Nanobody mutations against a Brassica reverse transcriptase zinc-binding domain-containing protein

The chemical problem at this site was to cover a largely helical surface of aromatic and aliphatic side chains while accommodating the arginine, glutamine and histidine among them. The target was a reverse transcriptase zinc-binding domain-containing protein from Brassica, possibly one domain of it, and the binder was a 124-residue nanobody. All structures and binding changes were computed, not measured.

Target sequence: MCLLCNSTSESRDHLYFDCPFSWGIWSVLASRCDLNPERDWSRVMNQLLGLNHGSPKGHLTILCWQACLYWVWSERNARLHRDVFRSSDALICRIDRQIRDKILSFRETNPTVSSVMMLQWLP

Starting nanobody: QVQLVESGGGLVQAGDSLTLSCAASGRTSSTYAMGWFRQHPGKEREFVASILLRGGSTYYADSVKGRFTISRDDVKNMVYLQMNSLKPEDTAVYYCAATEGILFEIPEEFVDYWGQGTQVTVSS

Backbone model:
Amino acid sequence: MCLLCNSTSESRDHLYFDCPFSWGIWSVLASRCDLNPERDWSRVMNQLLGLNHGSPKGHLTILCWQACLYWVWSERNARLHRDVFRSSDALICRIDRQIRDKILSFRETNPTVSSVMMLQWLP
Amino acid sequence: QVQLVESGGGLVQAGDSLTLSCAASGRTSSTYAMGWFRQHPGKEREFVASILLRGGSTYYADSVKGRFTISRDDVKNMVYLQMNSLKPEDTAVYYCAATEGILFEIPEEFVDYWGQGTQVTVSS
């Protein structure tokens, strides 16, 4: 059973894409990277392969993707093992903070990249 | 459905170099990243290095940056870890890992396939 939406299955495609909780997070955050998000693992991999990973937007998109995977997995584990529940909005806020912190960490080594990423990320 | 076989482990002295190899076989077309983890005695496995199988971007744990280099041979389906300036604290079982996701630094929980592990022992 998916602990995020209380459906009857927890496959990889369900956990990250079919589940309304997880989809709500991925669709919102991918849109901030100007990605029209797919709802299938293979199709998302193809989208991400199509990005220029050296570009600021491409790099930001991969960071966003990784944060979504981690925090969805983390929420599922928190519910399973610790009976702790966070809303999708709370996870979006945590991901936003994590992404902002990561962008700022590039300021000393790649200041132009950091600035371009932050302009893309900010509302 | 993907098999990973490590080789190249052994006993060396501090300051020495070693190259670990990982041969990938089976249905590798949906594998997007490979890397190395290590497990110190009594500890959980930790990330060492990774490489994206398309584009070749590499990522390293802070503890090995500048000393270790990950590389690959697409034709042979091989991934290598060149370990230079080895220290006693590098002593661990090293595992080859592969994932069906595009990930820079691979979290352990997102590894889809593991190798059997190869022991590296660095004596002082």

Numbering ran sequentially along each chain, without an antibody scheme. Every mutation was made on the binder, in the best version so far, called the working design.

Round 1 changed Ser30 to Thr in CDR1, and Gly101 to Leu and Phe110 to Met in CDR3. Ser30 had no lasting contact, Gly101 grazed target Trp41 and Met45, and Phe110 lay against target Tyr16, Leu69, Tyr70 and Trp73. Relative to the start, predicted binding improved, and all three mutations were kept. In a shifted pose, Leu101 met target Arg12, Tyr16 and Trp41, Met110 retained its predecessor's partners except Tyr16, and Thr30 stayed free. Leucine plausibly filled space that glycine had left empty, though its effect was not isolated.

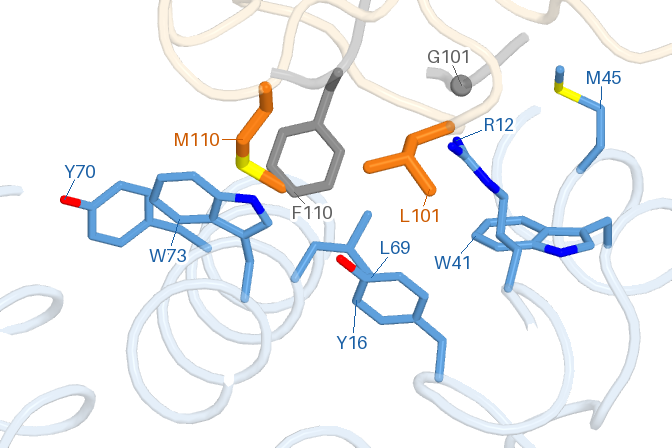
Phe110 to Met and Gly101 to Leu near target Tyr16, Trp41 and Trp73, with old side chains gray, new ones orange and target residues blue. These views use one predicted model apiece and draw its polar contacts as dashes; the text follows the consensus of the predictions, so the two can differ.

Round 2 combined Gly55 to Asp in CDR2 with Phe104 to Tyr, Glu109 to Ser and Met110 to Glu. Gly55 skimmed target Leu49, Phe104 nestled among target Leu48, Ile62, Trp65 and Gln66, and the other two shared target Tyr70 and Trp73. With these mutations, affinity was expected to fall sharply. No reliable pose emerged, but adding a hydroxyl and a charge to largely nonpolar contacts may have been costly.

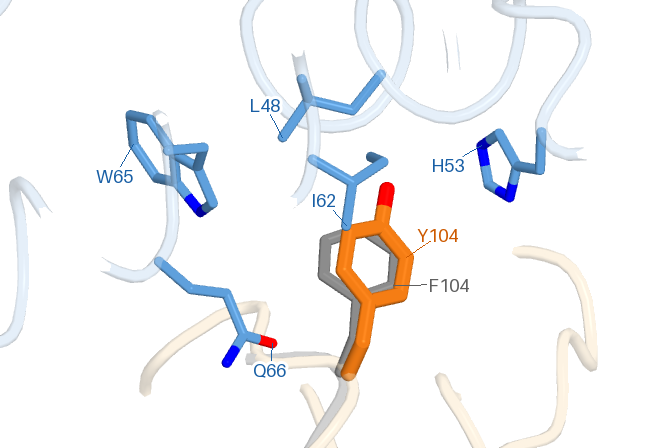
Phe104 to Tyr, overlaid on the earlier pose, near target Leu48, Ile62 and Trp65.

Round 3 changed Tyr32 to Leu, Arg54 to Trp and Pro107 to Met, one in each CDR. Tyr32 touched target Trp41 and Met45, Arg54 touched Met45 and hydrogen-bonded to target Asn46, and Pro107 rested on target Tyr70. The variant performed far worse than the working design in the prediction. It could not be placed with confidence, perhaps because three contacting loops were reshaped at once.

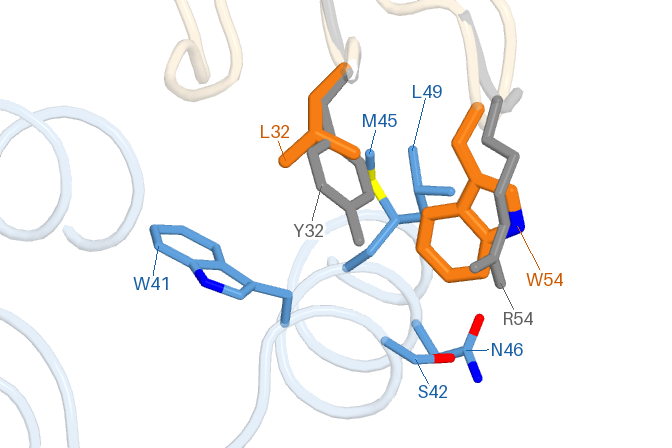
Arg54 to Trp and Tyr32 to Leu, overlaid on the earlier pose, near target Trp41, Met45 and Asn46.

Round 4 changed Tyr32, Leu101 and Phe104 to Arg, and Asp112 to Leu. The first three covered target aromatics including Tyr16, Trp41 and Trp65, while Asp112 formed a salt bridge with target Arg12. Predicted binding deteriorated greatly, leaving the pose uncertain. Burying three positive charges while removing a negative partner for Arg12 was probably unfavorable.

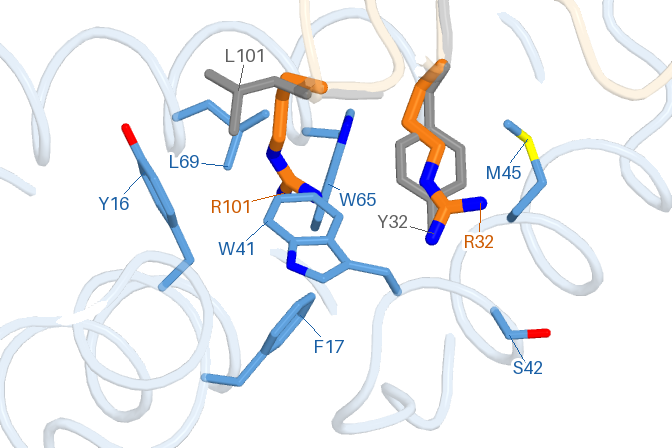
Leu101 to Arg and Tyr32 to Arg, overlaid on the earlier pose, near target Tyr16 and Trp41.

Round 5 changed Gly55 to Arg and Leu101 to Phe. The glycine had brushed target Leu49, and the leucine sat against target Arg12, Tyr16 and Trp41. With this pair, affinity was predicted to fall. Arg55 hydrogen-bonded to the target backbone at Leu49 and Leu51, and Phe101 traded Trp41 for target Trp65 and Leu69. The pose shifted, separating binder Ile102 from target Trp41 and Val44 and breaking binder Tyr59's hydrogen bond to target His53. The new contacts apparently did not repay the rearrangement.

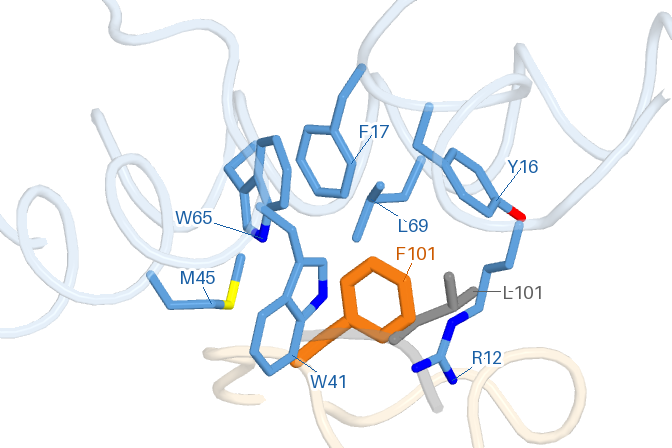
Leu101 to Phe among target Arg12, Tyr16, Trp65 and Leu69.

Round 6 changed Leu101 to Tyr, Leu103 to Thr, Pro107 to Ile and Glu109 to Val, all in CDR3. Their target partners included Tyr16, Leu69, Tyr70 and Trp73, respectively. The modelled variant performed far worse than the working design and had no dependable pose. Three new beta-branched residues may have disturbed the loop's shape.

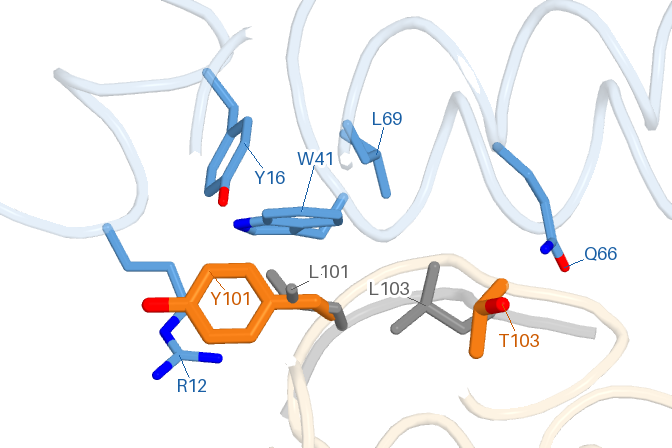
Leu101 to Tyr and Leu103 to Thr, overlaid on the earlier pose, near target Tyr16 and Leu69.

Round 7 changed Arg54 to Leu, Gly55 to Arg and Glu105 to His. Arg54 engaged target Met45 and Asn46, Gly55 bordered target Leu49, and Glu105's backbone hydrogen-bonded to target Gln66. Computed binding deteriorated severely. Without a trustworthy pose, the contacts offered no explanation.

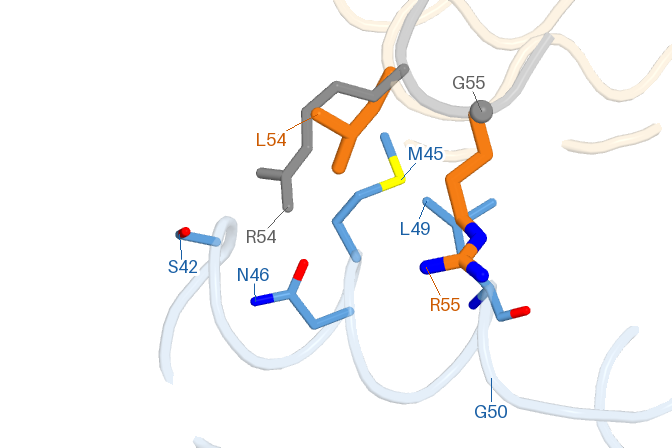
Arg54 to Leu and Gly55 to Arg, overlaid on the earlier pose, near target Met45, Asn46 and Leu49.

Round 8 changed Tyr32 to Gly, Arg54 to Trp and Tyr59 to Ser. The first two shared target Met45, and Tyr59 hydrogen-bonded to target His53. For a binder carrying these, expected affinity dropped steeply, and its placement was unresolved. Removing two aromatic rings while adding a bulky one elsewhere may have spoiled the fit.

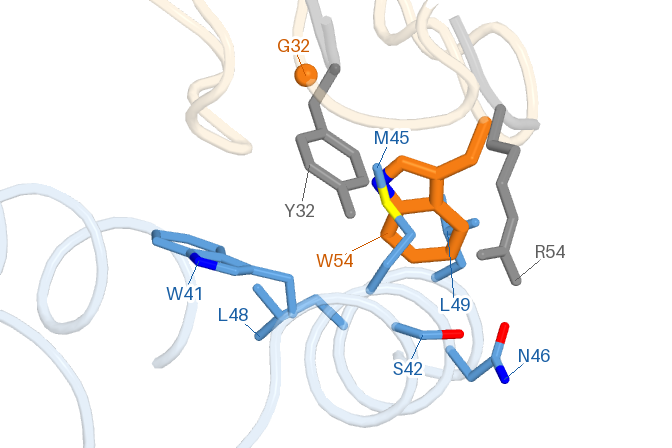
Arg54 to Trp and Tyr32 to Gly, overlaid on the earlier pose, near target Trp41, Met45 and Leu49.

Round 9 changed Arg54 to His, Gly55 to Asp and Asp112 to Thr, at contacts with target Met45 and Asn46, Leu49, and Arg12, respectively. The variant was predicted to perform worse than the working design. His54 reached Leu49, Asp55 only grazed target His53, and Thr112 found no stable partner. Losing the salt bridge and the Asn46 hydrogen bond could have contributed, as could reduced packing by binder Phe104.

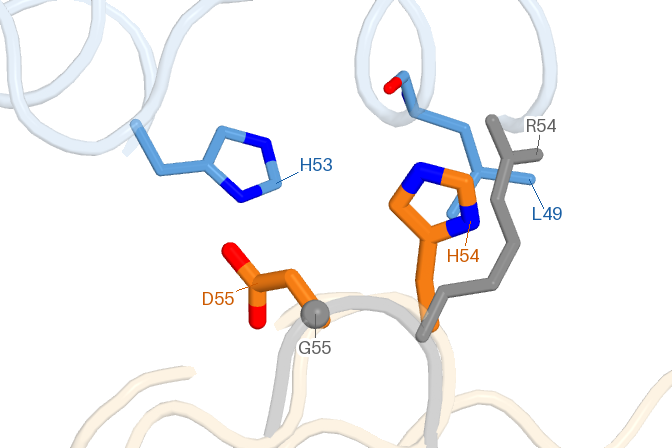
Arg54 to His and Gly55 to Asp near target Leu49 and His53, with the old binder overlaid on the new pose.

Round 10 changed Arg54 to Leu, Gly55 to Phe and Ile102 to Leu. The CDR2 pair faced target Met45, Asn46 and Leu49, while Ile102 sat among target Trp41, Val44, Met45 and Trp65, its backbone hydrogen-bonded to Trp65. Predicted binding worsened greatly, with no convincing pose. Altered branching at 102 or added bulk at 55 might have been responsible.

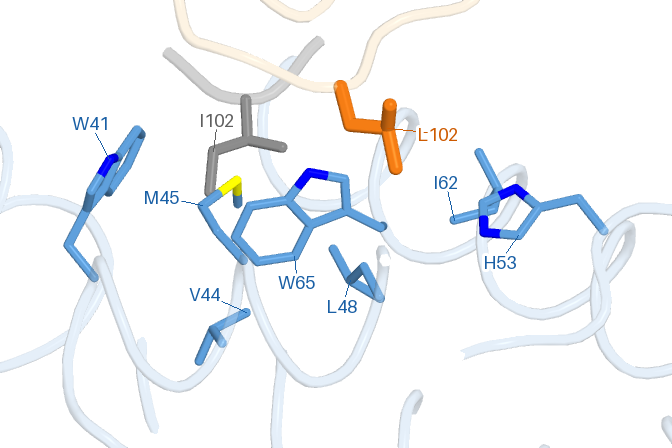
Ile102 to Leu among target Trp41, Val44, Met45 and Trp65.

Round 11 changed Glu105 to Asn and Glu109 to Gly. Glu105 held target Gln66 through its backbone, and Glu109 lay along target Tyr70 and Trp73. With both mutations, affinity was expected to fall a long way, and the pose was indeterminate. Since asparagine could in principle keep a backbone bond, the likelier cause was glycine removing packing and loosening the loop.

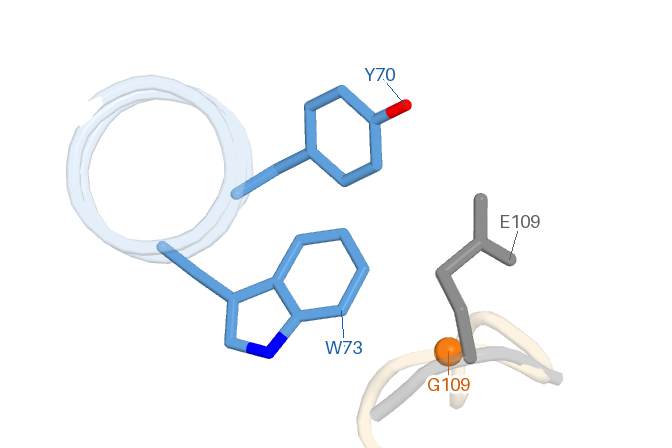
Glu109 to Gly, overlaid on the earlier pose, beside target Tyr70 and Trp73.

Round 12 changed Tyr32 to Ser, Leu101 to Tyr, Glu105 to Leu and Asp112 to Ser. The first two shared target Trp41, and the others bonded to target Gln66 and Arg12, respectively. In the model, this variant fared worse than the working design. Leu105 kept the backbone bond, but Ser32 merely skimmed Arg12, Tyr101 retained only target Tyr16, and the salt bridge disappeared. Thinner coverage of Trp41 and Arg12 was a plausible cause.

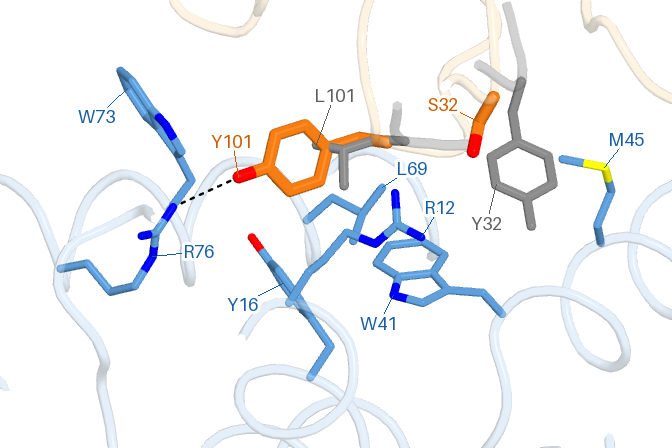
Leu101 to Tyr and Tyr32 to Ser near target Arg12, Tyr16 and Trp41.

Round 13 changed Arg54 to Leu, Ser57 to Val, Tyr59 to Thr and Ile102 to Pro. Arg54 and Tyr59 hydrogen-bonded to target Asn46 and His53, Ser57 brushed target Leu49 and His53, and Ile102 occupied the patch around target Trp41. Predicted binding improved, and this became the working design. Leu54 met Leu49, Val57 met His53, and Thr59 lost contact. Pro102 touched target Trp41, Met45 and Leu69 and preserved the backbone bond to Trp65. Proline may have stiffened CDR3 while nonpolar packing replaced CDR2's hydrogen bonds. Leu54 had also appeared in rounds 7 and 10, so the accompanying mutations evidently mattered.

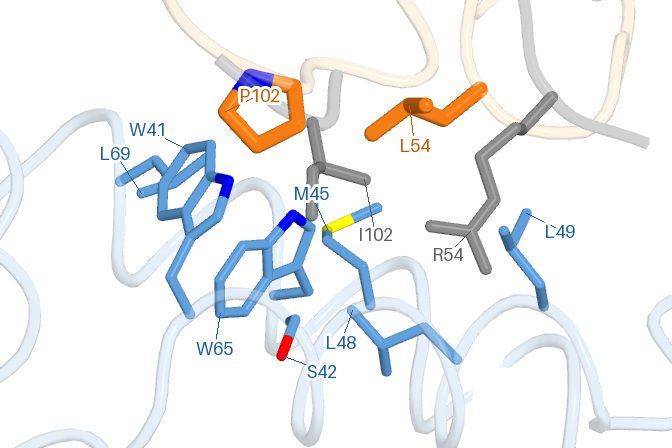
Ile102 to Pro and Arg54 to Leu near target Trp41, Met45, Leu49 and Trp65.

Round 14 changed Val57 to Ser, Leu101 to Gly and Pro102 to Val. Val57 touched target His53, Leu101 touched target Arg12 and Tyr16, and Pro102 touched target Trp41, Met45 and Leu69. With these changes, computed affinity fell far below the working design's, and no credible pose remained. Lost packing and a more flexible CDR3 were reasonable suspects.

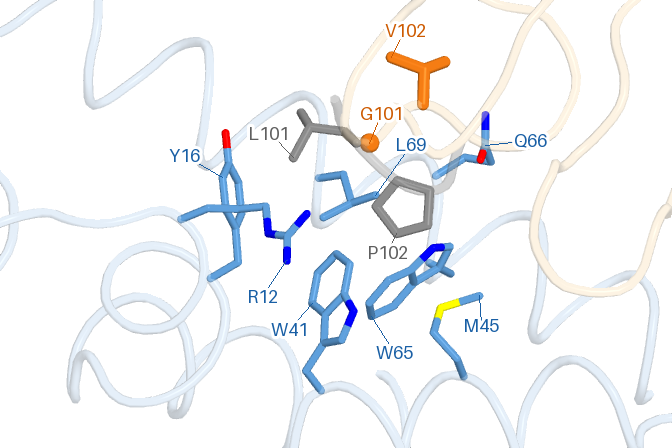
Pro102 to Val and Leu101 to Gly, overlaid on the earlier pose, near target Tyr16, Trp41 and Trp65.

Round 15 changed Thr31 to Ile and Tyr32 to Asn in CDR1. Thr31 had no persistent partner, whereas Tyr32 leaned on target Arg12 and Trp41 and hydrogen-bonded to the arginine. The variant was predicted to outperform the working design, and both mutations were kept. Ile31 stayed free and Asn32 touched only Trp41, while binder Leu54 gained target Met45 and binder Leu101 lost Arg12. These contacts did not readily explain the gain.

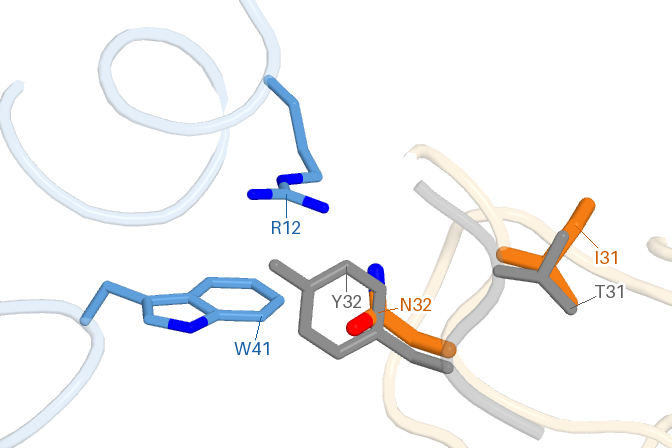
Tyr32 to Asn and Thr31 to Ile, with target Arg12 and Trp41.

The best design combined rounds 1, 13 and 15. It had a confidently modelled interface and was predicted to bind far better than the start.

Its sequence: QVQLVESGGGLVQAGDSLTLSCAASGRTSTINAMGWFRQHPGKEREFVASILLLGGVTTYADSVKGRFTISRDDVKNMVYLQMNSLKPEDTAVYYCAATELPLFEIPEEMVDYWGQGTQVTVSS

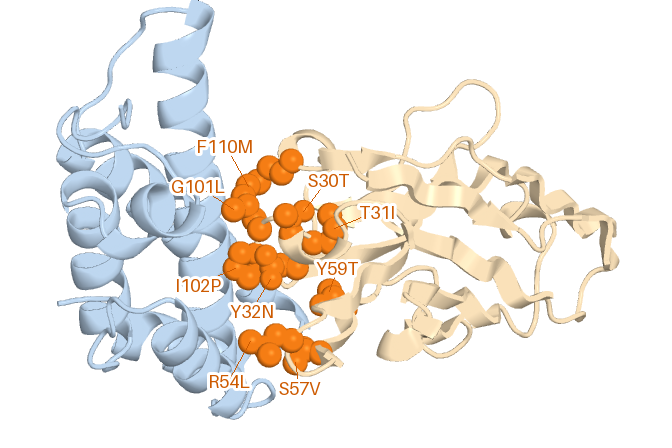
The whole final complex, with the target pale blue, the binder pale orange and side chains that differ from the start as orange spheres.

The predictions favored an interface carried by a largely nonpolar CDR3. That meant leucine at 101 against target Tyr16, compact proline at 102 beside target Trp41 and Met45, leucine at 103 on target Leu69, and phenylalanine at 104 among target Leu48, Ile62 and Trp65. Binder Glu109 and Met110 covered target Tyr70 and Trp73, with Glu109 also hydrogen-bonding to Tyr70. The loop's backbone supplied further hydrogen bonds, from 102 to target Trp65 and from 104 and 105 to target Gln66. Alongside it, the predictions favored modest aliphatic side chains at binder 54 and 57, and accepted asparagine at 32.

They disfavored variants that put charge at binder 101, 104 or 110, placed aromatics at 54 or 101, or replaced Gly55, Pro107, Glu105, Glu109 or Asp112. Because every round combined mutations, these preferences applied to combinations, and none was established for a single residue.